Scientist: The target is an Lrp/AsnC family transcriptional regulator: MDDIDRQILGILATDGRASFSHIGRVVGLSTNAAASRVRRLEGDGVILGYRAVLADAADVDVPVTSIEAFIDIRLTSAV

The starting antibody Fv, with heavy (HC) and light (LC) chains each numbered sequentially, is: VH: EVKLEESGGGLVQAGGSMKLSCVASGFTLSDYYMNWVRQSPEKGLEWVAEIGPSDSPGATHYAESVKGRFSISRDDSRSTVYLQMNNLRAEDTGIYYCTRDDYEEGMAFVYWGQGTSVTVSS VL: DIVLTQSPASLAVSPGQRATISCRPSESIDLDGKDYLNWFQQKPGQPPKLLIYAASNLESGVPARFTGSGSGTDFSLNIHPMEEDDIAMYFCQQDLTYPLTFGGGTKLEIK

Backbone model:
């Protein structure tokens, strides 16, 4: 893990939808080189996945997932 | 089959303007990074501009020699990429190619059109 | 900007022999063990065609007689055995940093 990888992870931690072009512009790489680095971080298991950050249960009614037991109880009763 | 077809070139006076088109078929244009690359005897192959997929608005890059004068854009409903060229100079003379990247495979400039010729007279 | 210096500018090779084309970037284009160097072939009246990416990977449909090698600031394209169909201009290209840049080209002919 080098400094470029750390910068990429910092960008994606705050904006998981950041484009390869934006990432490349920030870290000094071409879009293609930035894409290659992101794909490697995904393939190596450093980036496990991407998730939406949802509003609290009072504002959003979504199907239950395994990671939010409090939301699970609320979403089940709302259905 | 991936196909790229450029048009809109021709003869233009220095200081003039011209708009090139690149019609894409065989793939969903909105998913891909696209480029313009030009070629002249004096400068050889020269990358000009890049535009990102439609879900990456403002994802454009320009060669320093064209920045502020050229504008790359896309119209996904027409499967077309454009290059608006303003304040043209003799050094902009060349054959202009439209290209598609395939960065899922780590490749740039994978598909090329046949090119459209631009001649800027002084 | 990363300048790519190709040599020779022109090369004539007998059929069946080896052609070697050099590309030297002005600074290293290696990042994390990957070299961001591509090779293109251009025949008269045609656009460039991708042959090799990431220094040594053959593009689909490219004959195995094309071989890319090298790293950092010193790269080669080898064609062995040389065939008449290989008469073309050859360009190297880097895609590590903007601006994306091409070499000046090497004209390959039959001797």
């Amino acid at each position: 893990m080098d400094d470029i990888d750390r910068q990429i992870l910092g960008i994606l931690a705050t904006d998981g939808r950041a484009s390869f072009s934006h990432i490349g512009r920030v870290v000094g790489l071409s879009t293609n080189a930035a894409a290659s680095r992101v794909r490697r971080l995904e393939g190596d298991g450093v980036i496990l996945g991407y998730r939406a950050v949802l509003a609290d249960a009072a504002d959003v009614d979504v199907p239950v997932t395994s990671i939010e037991a409090f939301i699970d109880i609320r979403l089940t009763s709302a259905v | 089959e991936v196909k790229l077809e450029e048009s809109g070139g021709g003869l233009v006076q220095a200081g003039g303007s011209m708009k090139l088109s690149c019609v894409a078929s065989g793939f969903t244009l909105s998913d891909y990074y696209m480029n313009w690359v030009r070629q002249s005897p004096e400068k050889g192959l020269e990358w000009v501009a890049e535009i990102g997929p439609s879900d990456s608005p403002g994802a454009t890059h320009y060669a320093e020699s064209v920045k502020g004068r050229f504008s790359i854009s896309r119209d996904d409903s027409r499967s077309t990429v454009y290059l608006q060229m303003n304040n043209l100079r003799a050094e902009d003379t060349g054959i202009y190619y439209c290209t598609r990247d395939d960065y899922e495979e780590g490749m740039a400039f994978v598909y090329w059109g046949q090119g459209t010729s631009v001649t800027v007279s002084s | 900007d990363i300048v790519l210096t190709q040599s020779p500018a022109s090369l004539a090779v007998s059929p069946g022999q080896r052609a070697t084309i050099s590309c030297r970037p002005s600074e290293s284009i290696d990042l994390d063990g990957k070299d961001y160097l591509n090779w293109f072939q251009q025949k008269p009246g045609q656009p460039p065609k991708l042959l090799i990416y990431a220094a040594s990977n053959l593009e689909s449909g490219v004959p195995a007689r094309f071989t890319g090698s090298g790293s950092g600031t010193d790269f080669s394209l080898n064609i062995h055995p040389m065939e008449e169909d290989d008469i073309a201009m050859y360009f190297c290209q880097q895609d590590l940093t903007y601006p994306l840049t091409f070499g000046g080209g090497t004209k390959l002919e039959i001797k």

Colleague: All structures and binding changes here are computational predictions, not observations.

Scientist: What does HC S56D, in CDR-H2, do?

Colleague: It is predicted to be neutral, so the parent stays. Serine only grazes target Ser19, whereas aspartate rests against it and forms a hydrogen bond. HC His61 loses its packing on target Arg25, which may offset the gain.

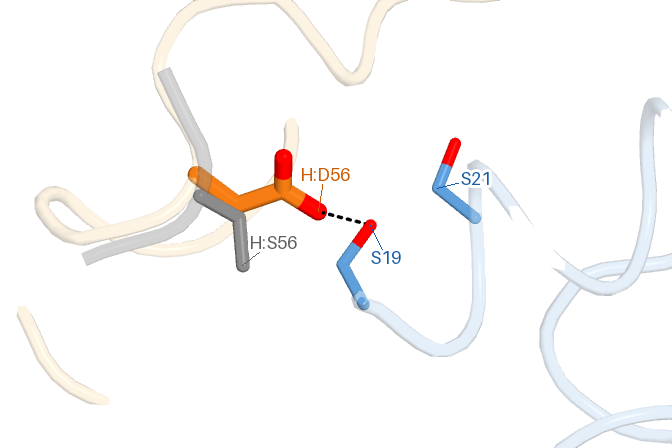
HC S56D near target Ser19 and Ser21, with the old side chain gray, the new one orange and target residues blue. Dashes in these pictures mark polar contacts in a single prediction; only those that persist from model to model count as bonds in the text.

Scientist: And LC Y36F, in CDR-L1?

Colleague: The calculation favors it, and it becomes the parent. Tyrosine lies against target Ala33, while phenylalanine also reaches Asn32 and Ser36. The ring may settle better against this helix without its hydroxyl.

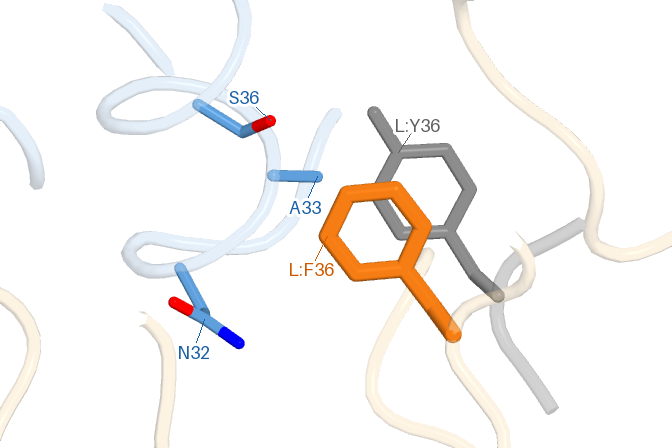
LC Y36F with target Asn32, Ala33 and Ser36.

Scientist: What about LC F36W?

Colleague: That is expected to be a much weaker binder, so phenylalanine stays. Tryptophan touches the same target residues, but the HC Gly106 backbone loses its hydrogen bond to target Asn32. Although new bonds form elsewhere, the larger ring may crowd the site.

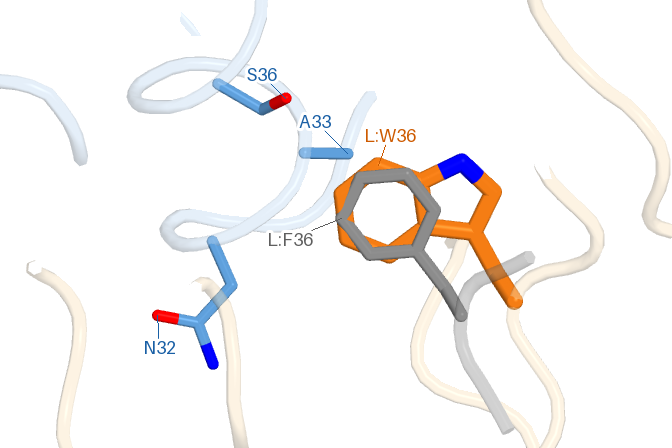
LC F36W with target Asn32, Ala33 and Ser36.

Scientist: How does LC D95N, in CDR-L3, fare?

Colleague: It is predicted to be strongly deleterious and is dropped. The backbone bond to target Ser30 survives, but aspartate's hydrogen bond and packing with target Asn32 disappear. HC Gly106 and LC Phe36 also lose touch with Asn32, suggesting that the carboxylate, a good hydrogen-bond acceptor, positions it for its other partners.

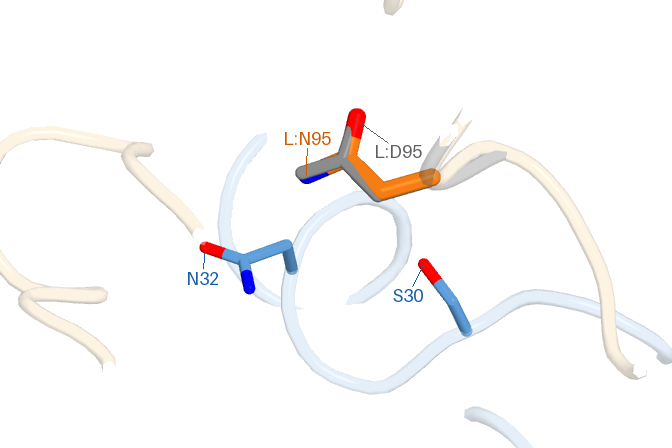
LC D95N with target Ser30 and Asn32.

Scientist: What happens with LC Y98D, in the same loop?

Colleague: It is computed to be neutral, leaving the parent unchanged. Tyrosine covers target Ser30 and hydrogen-bonds to Thr31, including its backbone; aspartate merely brushes Ser30. Either the tyrosine's bonds are worth little, or a new one from HC Glu50 to target Ser21 helps compensate.

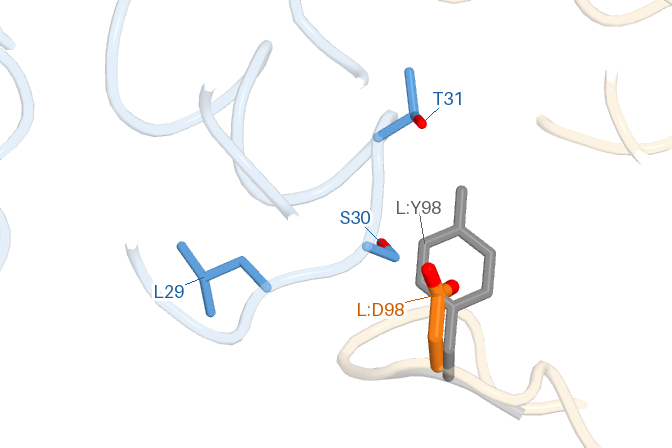
LC Y98D with target Leu29, Ser30 and Thr31.

Scientist: And HC M107R, in CDR-H3?

Colleague: The calculation disfavors it, so methionine stays. Both side chains hardly reach target Asn32, and the contacts don't explain the result.

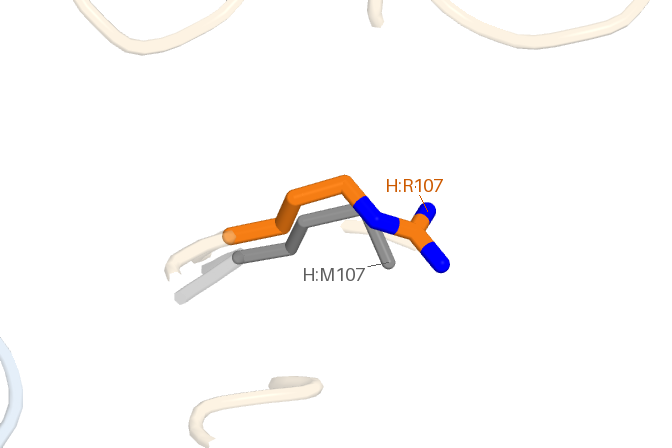
HC M107R, with no target residue close enough to draw.

Scientist: What does LC Y98N do?

Colleague: It is predicted to be neutral and is not kept. Asparagine skims target Leu29 and Ser30, giving up the ring's packing and the bonds to Thr31. As with aspartate, those bonds appear dispensable.

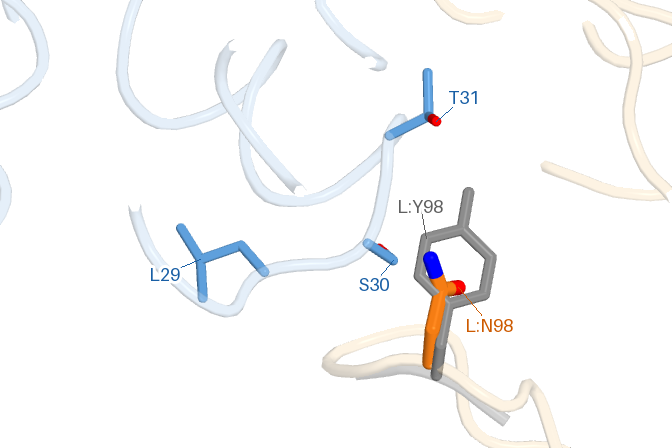
LC Y98N with target Leu29, Ser30 and Thr31.

Scientist: How about HC Y33F, in CDR-H1?

Colleague: Expect a weaker binder, so tyrosine stays. Phenylalanine still lies against target Thr31, but loses both the packing on Ser21 and the hydrogen bond to its backbone. This hydroxyl seems to anchor the ring.

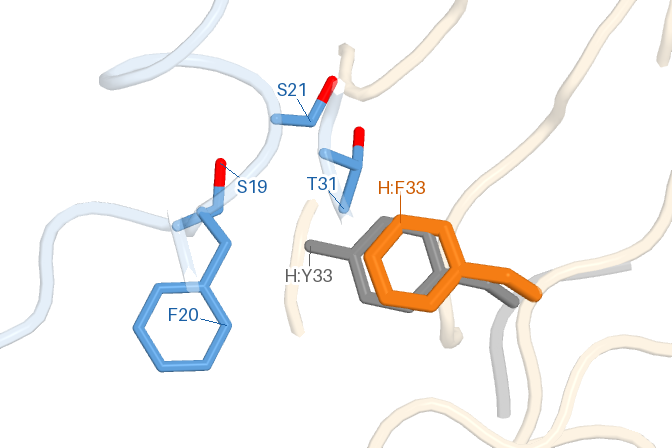
HC Y33F with target Ser19, Phe20, Ser21 and Thr31.

Scientist: And HC E50T, in CDR-H2?

Colleague: That is computed to be unfavorable and is set aside. Glutamate hydrogen-bonds to target Thr31, whereas threonine makes no lasting contact. It is probably too short to span the gap.

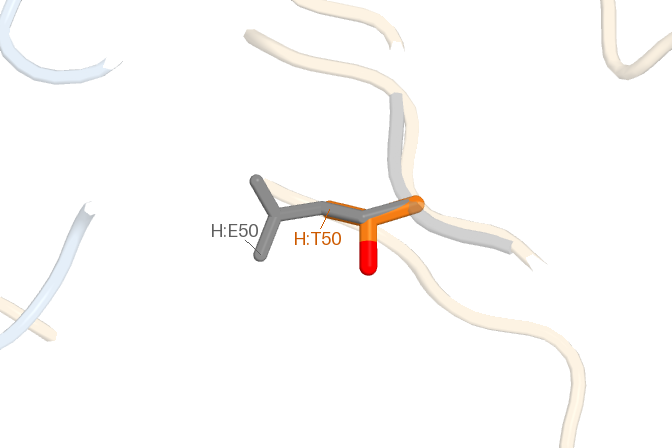
HC E50T, with the old binder laid onto the new pose and no target residue close enough to draw.

Scientist: What about LC Y98F?

Colleague: It is predicted to be beneficial and joins LC Y36F in the parent. The ring still covers target Ser30, while the bonds to Thr31 go. Perhaps the hydroxyl costs more to strip of water than its bonds repay. Aspartate and asparagine remove it too, but sacrifice the ring, which could explain why they only break even.

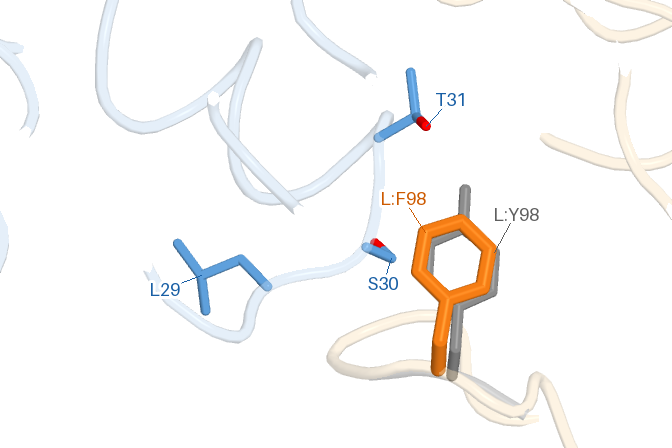
LC Y98F with target Leu29, Ser30 and Thr31.

Scientist: How does LC L31D, in CDR-L1, fare?

Colleague: It is favored by the calculation and carried forward. Leucine rests against target Leu29 and Arg37; aspartate instead forms a salt bridge with Arg37, taking over from LC Asp32. LC Lys34 also gains a hydrogen bond to target Ser36. An acid plausibly suits this arginine-rich helix better than a hydrophobic group.

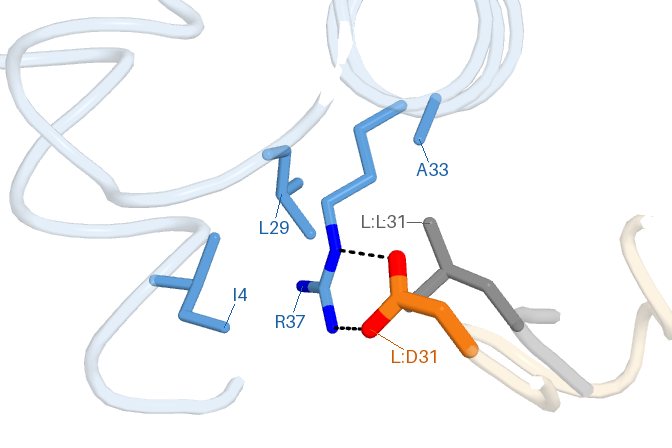
LC L31D with target Ile4, Leu29, Ala33 and Arg37.

Scientist: What if this step restores tyrosine, with LC F36Y?

Colleague: The reversal is predicted to be neutral, and phenylalanine remains. Tyrosine now packs against target Asn32 and Ala33 and hydrogen-bonds to Ser36. It lacked that bond at the start, so phenylalanine's earlier advantage may depend on the surrounding residues.

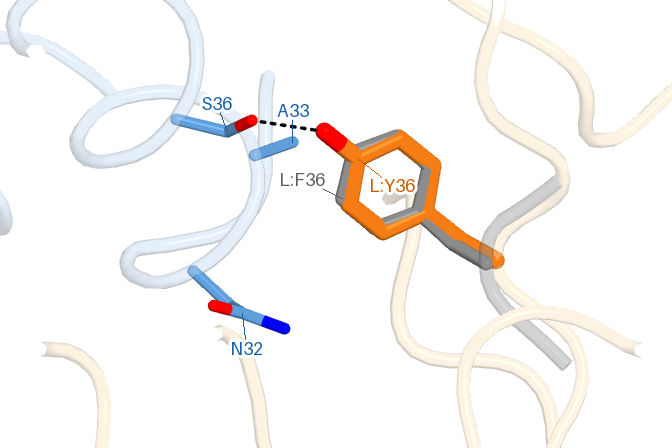
LC F36Y with target Asn32, Ala33 and Ser36.

Scientist: And LC L96G, in CDR-L3?

Colleague: It is computed to be unfavorable, so leucine stays. Both residues hydrogen-bond to target Ser30 through their backbone, so the contacts offer no explanation. Glycine may make the loop more flexible and costlier to order on binding.

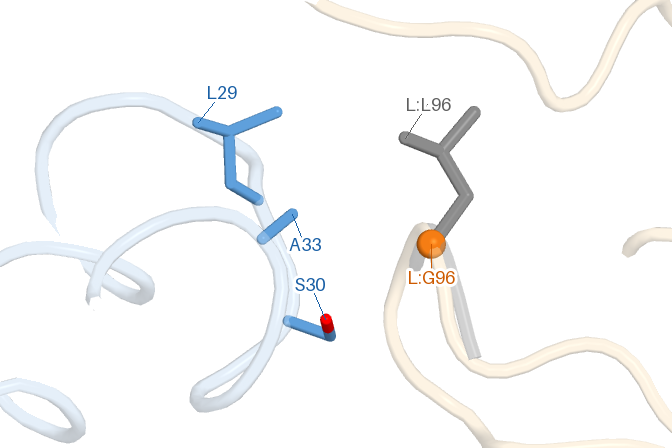
LC L96G with target Leu29, Ser30 and Ala33.

Scientist: What does LC T97R do next door?

Colleague: It is predicted to be neutral, and the parent stands. Threonine scarcely meets the target loop at Gly28 and Ser30. Arginine leans on Gly28 but finds no partner for its charge.

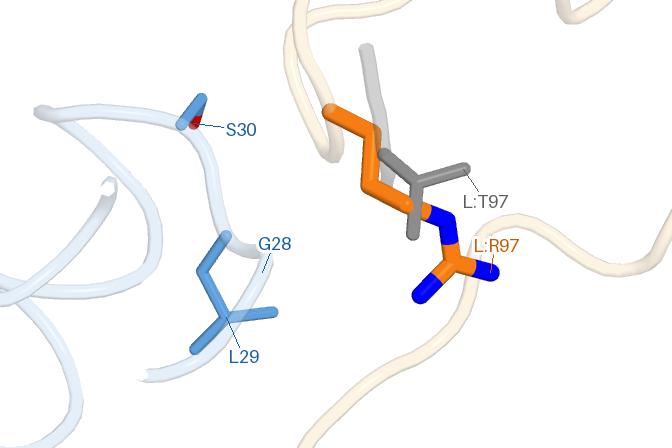
LC T97R with target Gly28, Leu29 and Ser30.

Scientist: And LC T97L?

Colleague: The calculation neither favors nor disfavors it, so threonine stays. Leucine adds hydrophobic contact with target Leu29, but extra packing on this loop seems to matter little.

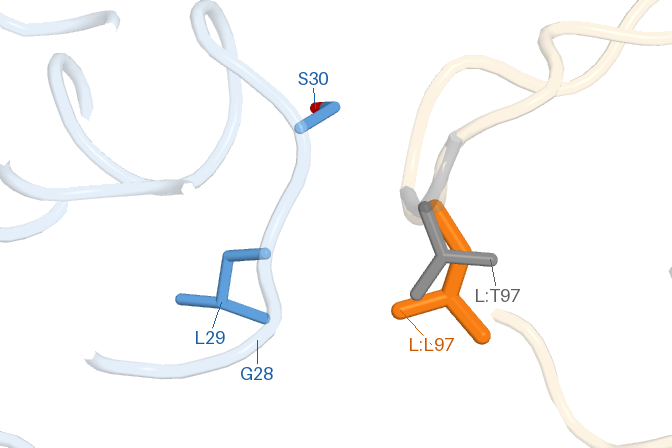
LC T97L with target Gly28, Leu29 and Ser30.

Scientist: How about LC K34N, in CDR-L1?

Colleague: That substitution is computed to be neutral and is not adopted. Asparagine hydrogen-bonds to target Ser36 just as lysine does, so the positive charge appears unnecessary.

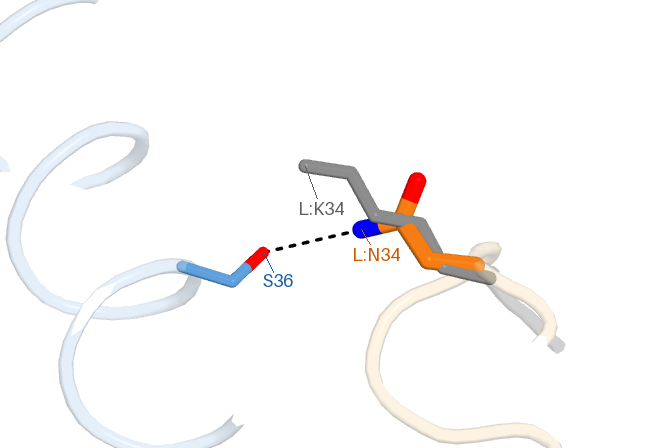
LC K34N with target Ser36.

Scientist: What happens with LC F36I?

Colleague: It is predicted to be strongly deleterious, so phenylalanine stays. Isoleucine keeps contact with target Ala33 but loses Asn32 and Ser36. A shorter, branched side chain probably cannot cover the helix as a flat ring does.

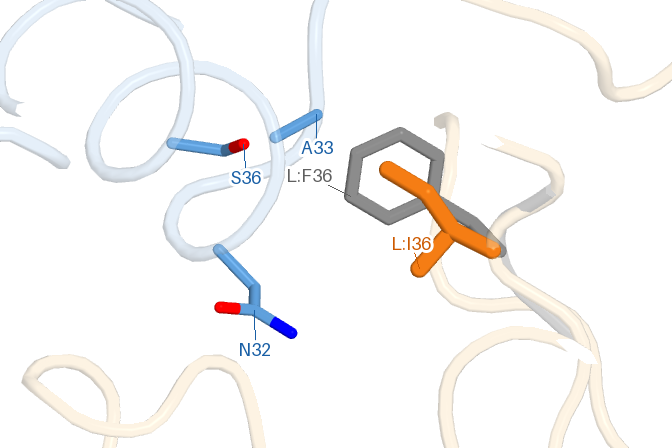
LC F36I with target Asn32, Ala33 and Ser36.

Scientist: Which design comes out best overall?

Colleague: The one carrying LC L31D, Y36F and Y98F. It is expected to be a much stronger binder than the start, and its interface is modelled with confidence: VH: EVKLEESGGGLVQAGGSMKLSCVASGFTLSDYYMNWVRQSPEKGLEWVAEIGPSDSPGATHYAESVKGRFSISRDDSRSTVYLQMNNLRAEDTGIYYCTRDDYEEGMAFVYWGQGTSVTVSS VL: DIVLTQSPASLAVSPGQRATISCRPSESIDDDGKDFLNWFQQKPGQPPKLLIYAASNLESGVPARFTGSGSGTDFSLNIHPMEEDDIAMYFCQQDLTFPLTFGGGTKLEIK

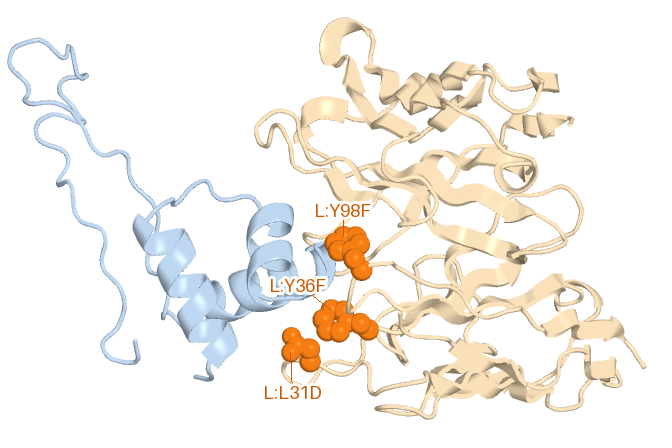
The final complex, with the target pale blue, the binder pale orange and side chains that differ from the start as orange spheres.

Scientist: So what does this target want from a binder?

Colleague: The predictions favor a close fit around target Ser30 to Arg37. Target Asn32 looks central, held by LC Asp95, the HC Gly106 backbone and packing from HC Tyr103. Beside it, LC position 36 needs a ring the size of phenylalanine or tyrosine. Target Ser30 takes backbone bonds from LC Asp95 and Leu96, with phenylalanine the preferred cover at LC position 98.

The calculation also favors long-reaching polar groups at HC Tyr33 and Glu50, which bond to the target's Ser21 backbone and Thr31 respectively, and an acid at LC position 31 facing target Arg37. LC Asp32 pairs with target Arg40, and the framework residues HC Thr60 and His61 meet target Arg25, though no step tests those three directly. HC position 56 and LC positions 34 and 97 tolerate the substitutions tried.

The predictions argue against tryptophan or isoleucine at LC position 36, removing the charge of LC Asp95, glycine at LC position 96, arginine at HC position 107, shortening HC Glu50 and removing the hydroxyl of HC Tyr33.